The target was a DUF2288 domain-containing protein from Gammaproteobacteria.

Target sequence: MPASVDREDRRAAILGATARIEWNSLAPHFARGELLVVDPLLDLVDVAEALTLDDSAAVSGWLQAGQLAAASDSQAADWHQRDPDCLWAVVIRPWVLVQERVQRH

Starting minibinder sequence: SPAEAEAMRYFQQFFGEEILILMDAKKNLESLDQANEAHDKAFEKYKGLVAEAAAPLSEAKQKEFMDKVTGAKERVEPILKREIAIMERERQ

All structures and binding outcomes here were predicted by computation, and none was measured in an experiment.

Against the starting design, which served as the first reference, the Leu20His variant lost on predicted affinity. Leu20, on the binder's first helix, had rested against Val59, Ser60 and Leu63 of a target helix. The histidine could not be placed reliably, but a polar ring was probably a poor substitute for leucine on this largely hydrophobic patch. Leu20 stayed.

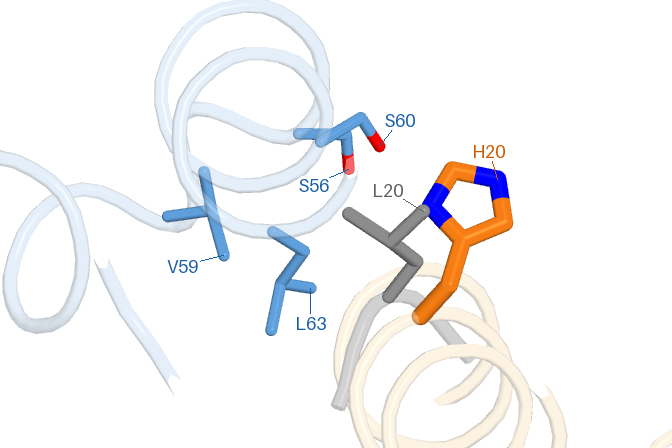
Leu20His, with the old side chain in gray, the new one in orange, and target residues Ser56, Val59, Ser60 and Leu63 in blue. Throughout, dashed lines are the polar contacts of just the one model drawn; the text goes by what most predictions agree on, which may be fewer bonds.

Carrying Gly16Asn, the binder was predicted to bind better than the reference. Gly16, a turn away from binder Leu20, had only grazed the target's Leu63, whereas asparagine packed against it. Binder Ile19 also reached that leucine, while binder Phe15 lost touch with target Leu36. A modest side chain seemed to fill space that glycine had left empty, and this variant became the reference.

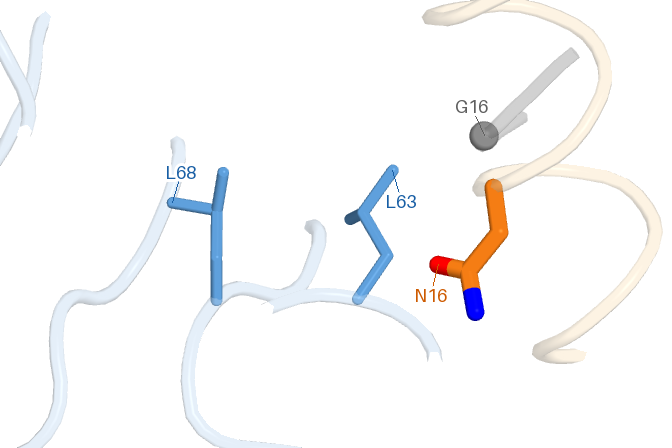
Gly16Asn beside target residues Leu63 and Leu68.

Bearing the Asn16Met substitution, the binder was predicted to bind the target far less strongly. Methionine still lay against target Leu63, but the binder shifted, and Glu83 on its third helix lost both a salt bridge to target Arg93 and contact with target Pro94. The longer side chain may have fitted only by displacing the binder. Asn16 was kept.

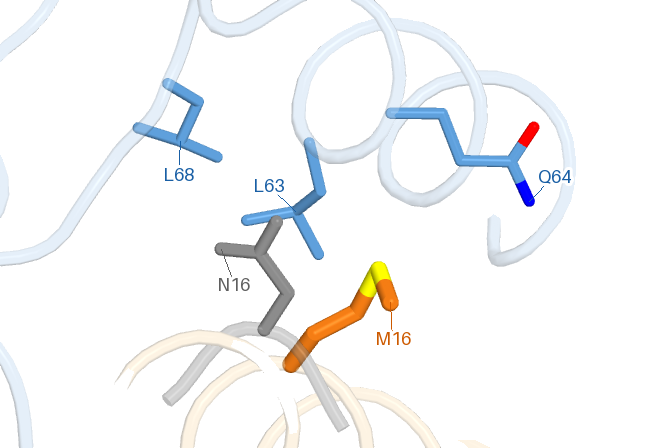
Asn16Met with target residues Leu63, Gln64 and Leu68.

Once Asn16Phe and Ile19Val were made, the binder was expected to grip the target far more loosely than the reference did. Asn16 had touched target Leu63, and Ile19 had nestled among the target's Leu36, Leu63 and Trp95. Neither replacement had a dependable modelled position. Crowding at 16 and lost packing at 19 were both plausible, but their effects could not be separated, and both changes were dropped.

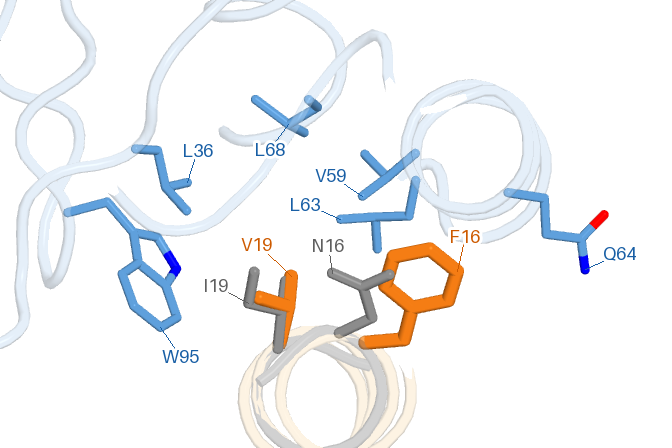
Asn16Phe and Ile19Val, with target residues including Leu36, Leu63 and Trp95.

Against the reference, the variant with Asn16Val and Ile19Tyr lost heavily on predicted affinity. The arrangement was too uncertain to show what became of the packing on target Leu36, Leu63 and Trp95. Valine branches close to the backbone and lacks asparagine's amide, while tyrosine would bring a large ring and a hydroxyl into a hydrophobic site. Either could have hurt, and neither was kept.

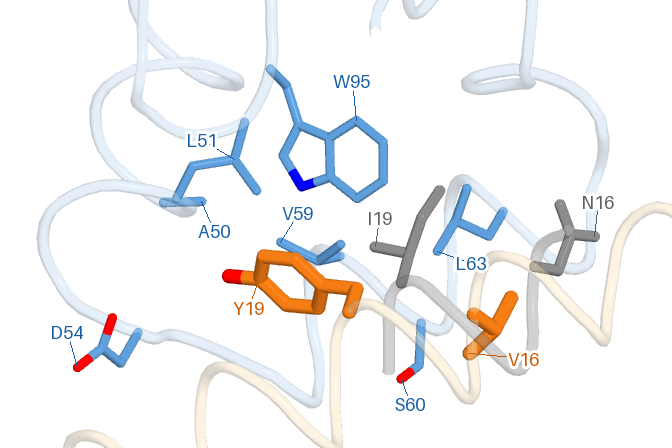
Asn16Val and Ile19Tyr, with target residues including Leu51, Val59, Leu63 and Trp95.

Carrying Lys26Asn, the binder was computed to bind worse than the reference. Lys26, further along the first helix, had lain against Asp54 in a target loop, which asparagine scarcely reached. Lysine's length and positive charge probably suited that acidic neighbor better than a short, neutral amide did, and it remained.

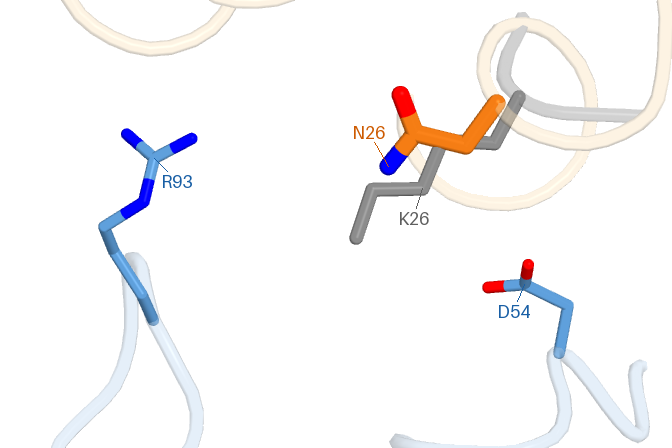
Lys26Asn near target residues Asp54 and Arg93.

Bearing Ile19Phe, the binder bound the target far less strongly in the prediction. Isoleucine's contacts with target Leu36, Leu63 and Trp95 gave way to an arrangement that could not be trusted. Since phenylalanine is also hydrophobic, this single change suggested that size and shape mattered here, in keeping with the earlier variant containing tyrosine. Ile19 stayed.

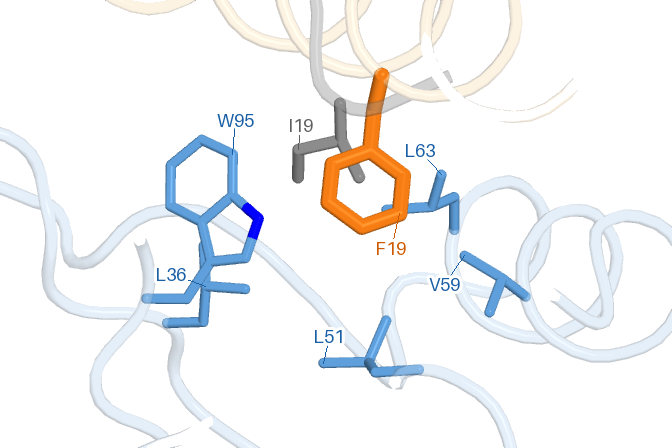
Ile19Phe among target residues Leu36, Leu51, Val59, Leu63 and Trp95.

With Phe15Asp and Leu22Arg in place, the binder's modelled grip was looser than that of the reference. Phe15 had leaned on Ala70 in a target strand, which aspartate hardly met. Leu22 had touched target Pro94 and Trp95, and arginine kept only the tryptophan. Binder Asn16 gained a hydrogen bond to the backbone of target Leu63, and binder Met23 reached Trp95, but the binder's Met23, Lys26 and Ile79 parted from the target's Asp55, Asp54 and Pro94, respectively. Placing charges beside nonpolar surfaces may have outweighed the gains, though neither change could be blamed alone. The reference stood.

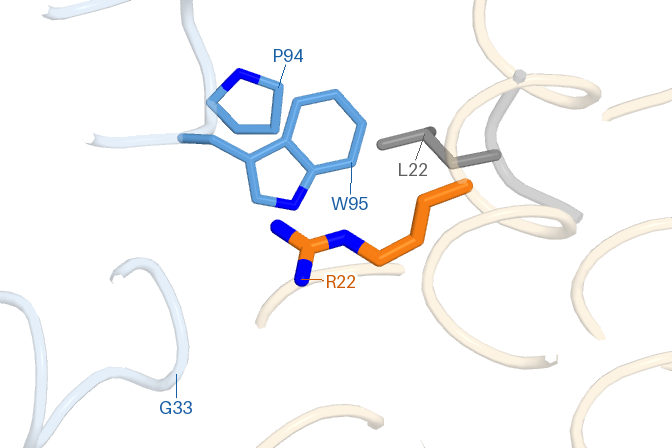
Leu22Arg with target residues Gly33, Pro94 and Trp95.

Against the reference, the variant combining Leu22His and Lys27Leu lost by a wide margin on computed affinity. Histidine made no lasting contact where Leu22 had met target Pro94 and Trp95. Lys27 had hydrogen-bonded to target Ser56, whereas leucine, which cannot do so with its side chain, sat against the charged target Asp54. The salt bridge from binder Glu83 to target Arg93 also disappeared. Both positions appeared less well matched to their surroundings, and the pair was set aside.

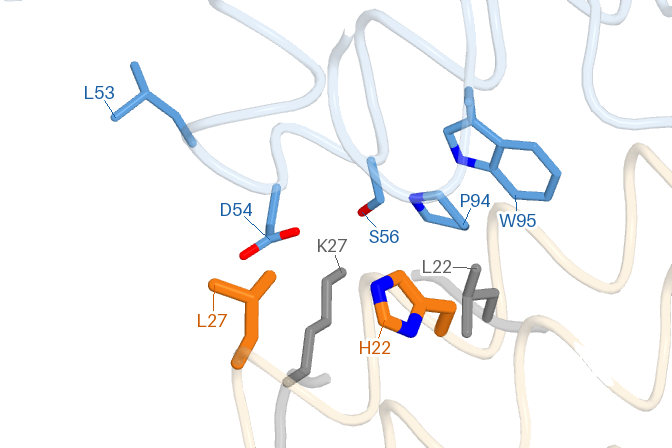
Leu22His and Lys27Leu, with target residues including Asp54, Ser56, Pro94 and Trp95.

Carrying Asn16His, the binder was predicted to bind worse than the reference. Both side chains packed against target Leu63, so the contacts did not explain the difference. As with methionine, extra bulk was a possible cause. Asparagine was retained.

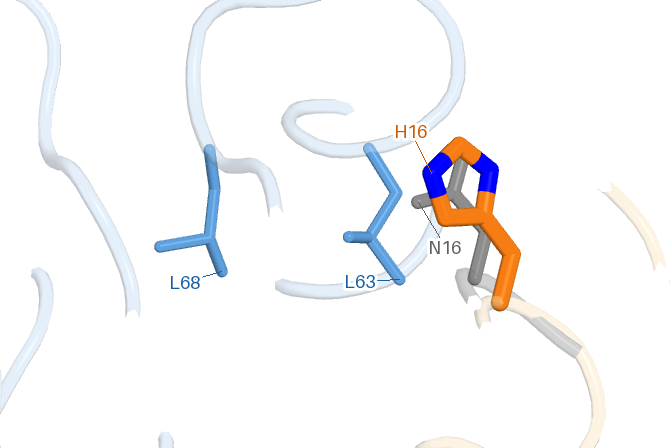
Asn16His next to target residues Leu63 and Leu68.

Bearing the Leu22Phe and Lys27Asp substitutions, the binder was expected to bind the target less strongly. Phenylalanine preserved leucine's contact with target Trp95 but not with target Pro94. Aspartate gave up lysine's hydrogen bond to target Ser56 and put a negative charge close to target Asp54. Repulsion and a poorer fit of the ring could each have contributed, and neither change went forward.

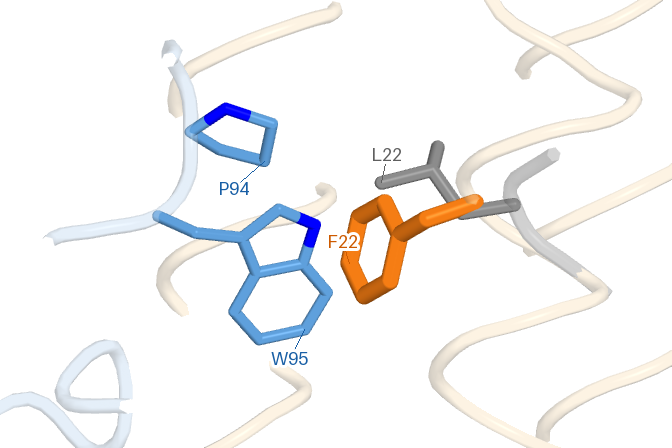
Leu22Phe beside target residues Pro94 and Trp95.

Once Phe15Gln was made, the binder was predicted to grip the target far more tightly than the reference did. Glutamine packed against target Ala70, as phenylalanine had. Binder Asn16 gained a hydrogen bond to the backbone of target Leu63, and the binder's Met23 and Arg75 picked up target Trp95 and Gly33, respectively. In exchange, the binder's Leu22, Met23 and Lys26 lost their respective contacts with target Pro94, Asp55 and Asp54.

Removing the ring may have let the helix settle differently, since the same hydrogen bond had appeared in the variant containing Phe15Asp. Unlike aspartate, glutamine was neutral and long enough to stay against target Ala70. This variant, carrying both Gln15 and Asn16, became the reference.

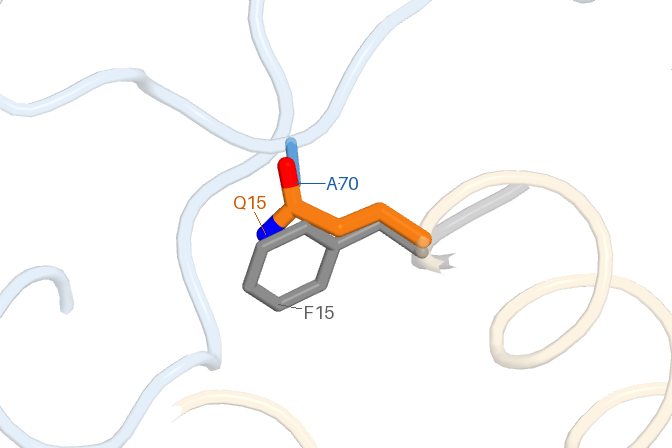
Phe15Gln with target residue Ala70.

Against this reference, the variant with Asn16Ser and Leu22Glu fell far behind on predicted affinity. Serine still touched target Leu63 but lacked asparagine's hydrogen bond to its backbone. Glutamate kept leucine's contact with target Trp95 and added a hydrogen bond to it, while binder Ile86 came away from target Arg93. The new bond perhaps failed to repay the lost one and the cost of partly burying a charge, although neither change was tested alone. Both were discarded.

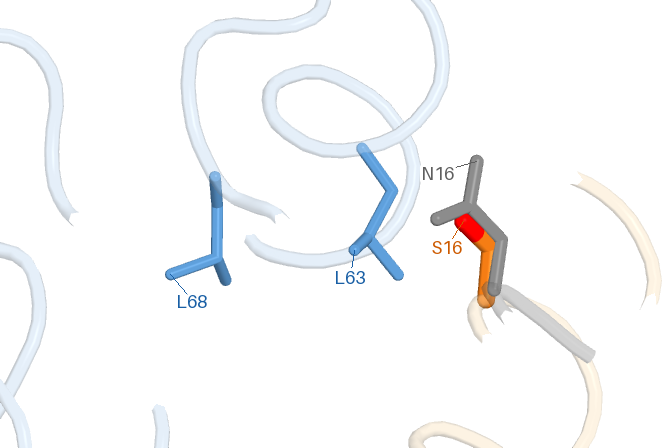
Asn16Ser near target residues Leu63 and Leu68.

Carrying Lys26Trp, the binder was modelled as binding worse than the reference. Lys26 had by now been donating a hydrogen bond to the backbone of target Arg93, and tryptophan lay against target Pro94 instead. On the binder's third helix, Arg75 replaced Lys68 as the salt-bridge partner of target Asp73 and left target Arg32, while binder Glu83 lost contact with Pro94. The ring's packing apparently did not compensate for the missing bond and this rearrangement. Lys26 stayed.

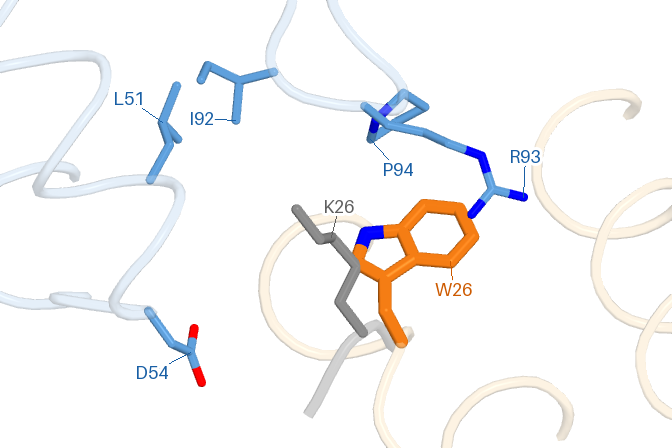
Lys26Trp among target residues Leu51, Asp54, Ile92, Arg93 and Pro94.

Bearing Glu83Arg, the binder was computed to bind the target less strongly. Glu83 had formed a salt bridge with target Arg93 and touched target Pro94, but arginine found no stable partner, and binder Ile86 also lost Arg93. Binder Lys26 gained a hydrogen bond to the backbone of target Leu51 and a salt bridge to target Asp54. Reversing the charge opposite a target arginine probably cost more than these supplied, and glutamate was kept.

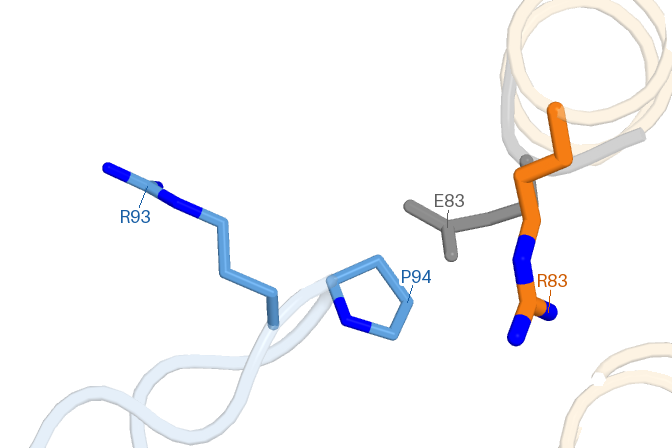
Glu83Arg with target residues Arg93 and Pro94.

Once Leu22Val and Met23Val were made, the binder was expected to grip the target more tightly than the reference did. Leu22 had touched only target Trp95, while valine met both Pro94 and Trp95. Met23 had spread across target Leu51, Asp54, Val59 and Trp95, whereas valine sat against Asp54 and Ser56. Nearby, binder Leu20 gained packing with target Val59, binder Asp24 a hydrogen bond to target Ser56, and binder Lys26 contact with target Asp54. The smaller side chains may have let the helix seat more closely, though the benefit could be assigned only to the pair. Both were carried forward.

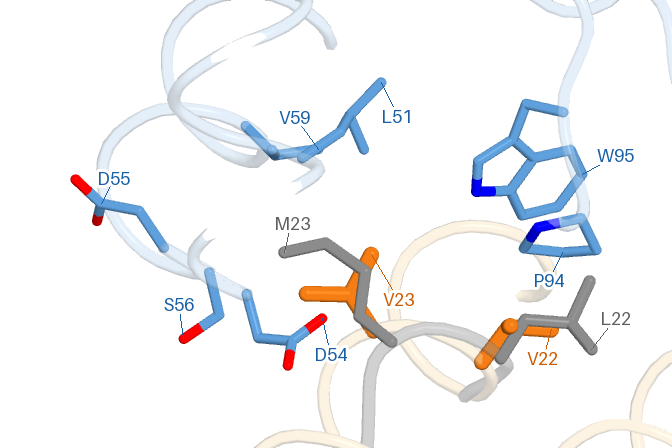
Leu22Val and Met23Val, with target residues including Asp54, Ser56, Val59, Pro94 and Trp95.

The best design overall combined Phe15Gln, Gly16Asn, Leu22Val and Met23Val. It was predicted to bind far better than the starting design, and its interface was modelled with confidence.

Final sequence: SPAEAEAMRYFQQFQNEEILIVVDAKKNLESLDQANEAHDKAFEKYKGLVAEAAAPLSEAKQKEFMDKVTGAKERVEPILKREIAIMERERQ

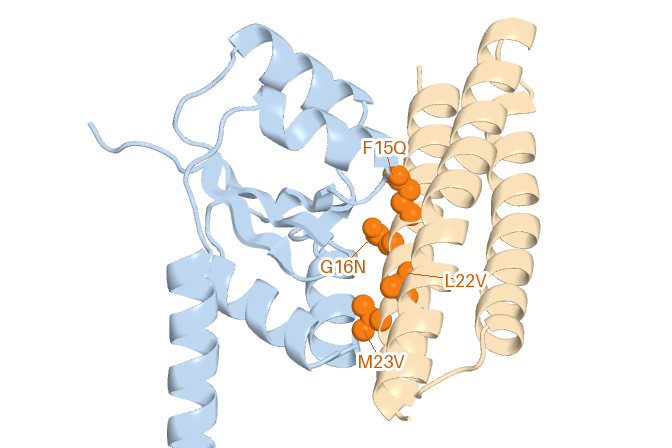
The whole final complex, with the target in pale blue, the binder in pale orange, and side chains that differ from the start as orange spheres.

The predictions favored a binder whose first helix laid aliphatic side chains on the target's hydrophobic surface: Ile19 against target Leu36, Leu63 and Trp95, and Leu20 against target Val59, Ser60 and Leu63. Compact valines were preferred as a pair at binder positions 22 and 23. Neutral amides did best at 15 and 16, with glutamine reaching target Ala70 and asparagine bonding to the backbone of target Leu63.

Around this center, the predictions favored long, charged side chains: binder Lys26 between target Asp54 and the backbone of target Arg93, and binder Glu83 opposite that arginine's charge. The binder's Asp24 and Lys27 bonded to target Ser56, and its Lys68, Arg75, Ile79 and Ile86 added support from the third helix, though none of these was changed alone. The single changes to avoid were a ring at binder position 19, 20 or 26, methionine or histidine at 16, a short amide at 26, and a positive charge at 83. Charged or aromatic residues at 22 and replacements of Lys27 also appeared only in variants with weaker predicted binding, but always alongside another change.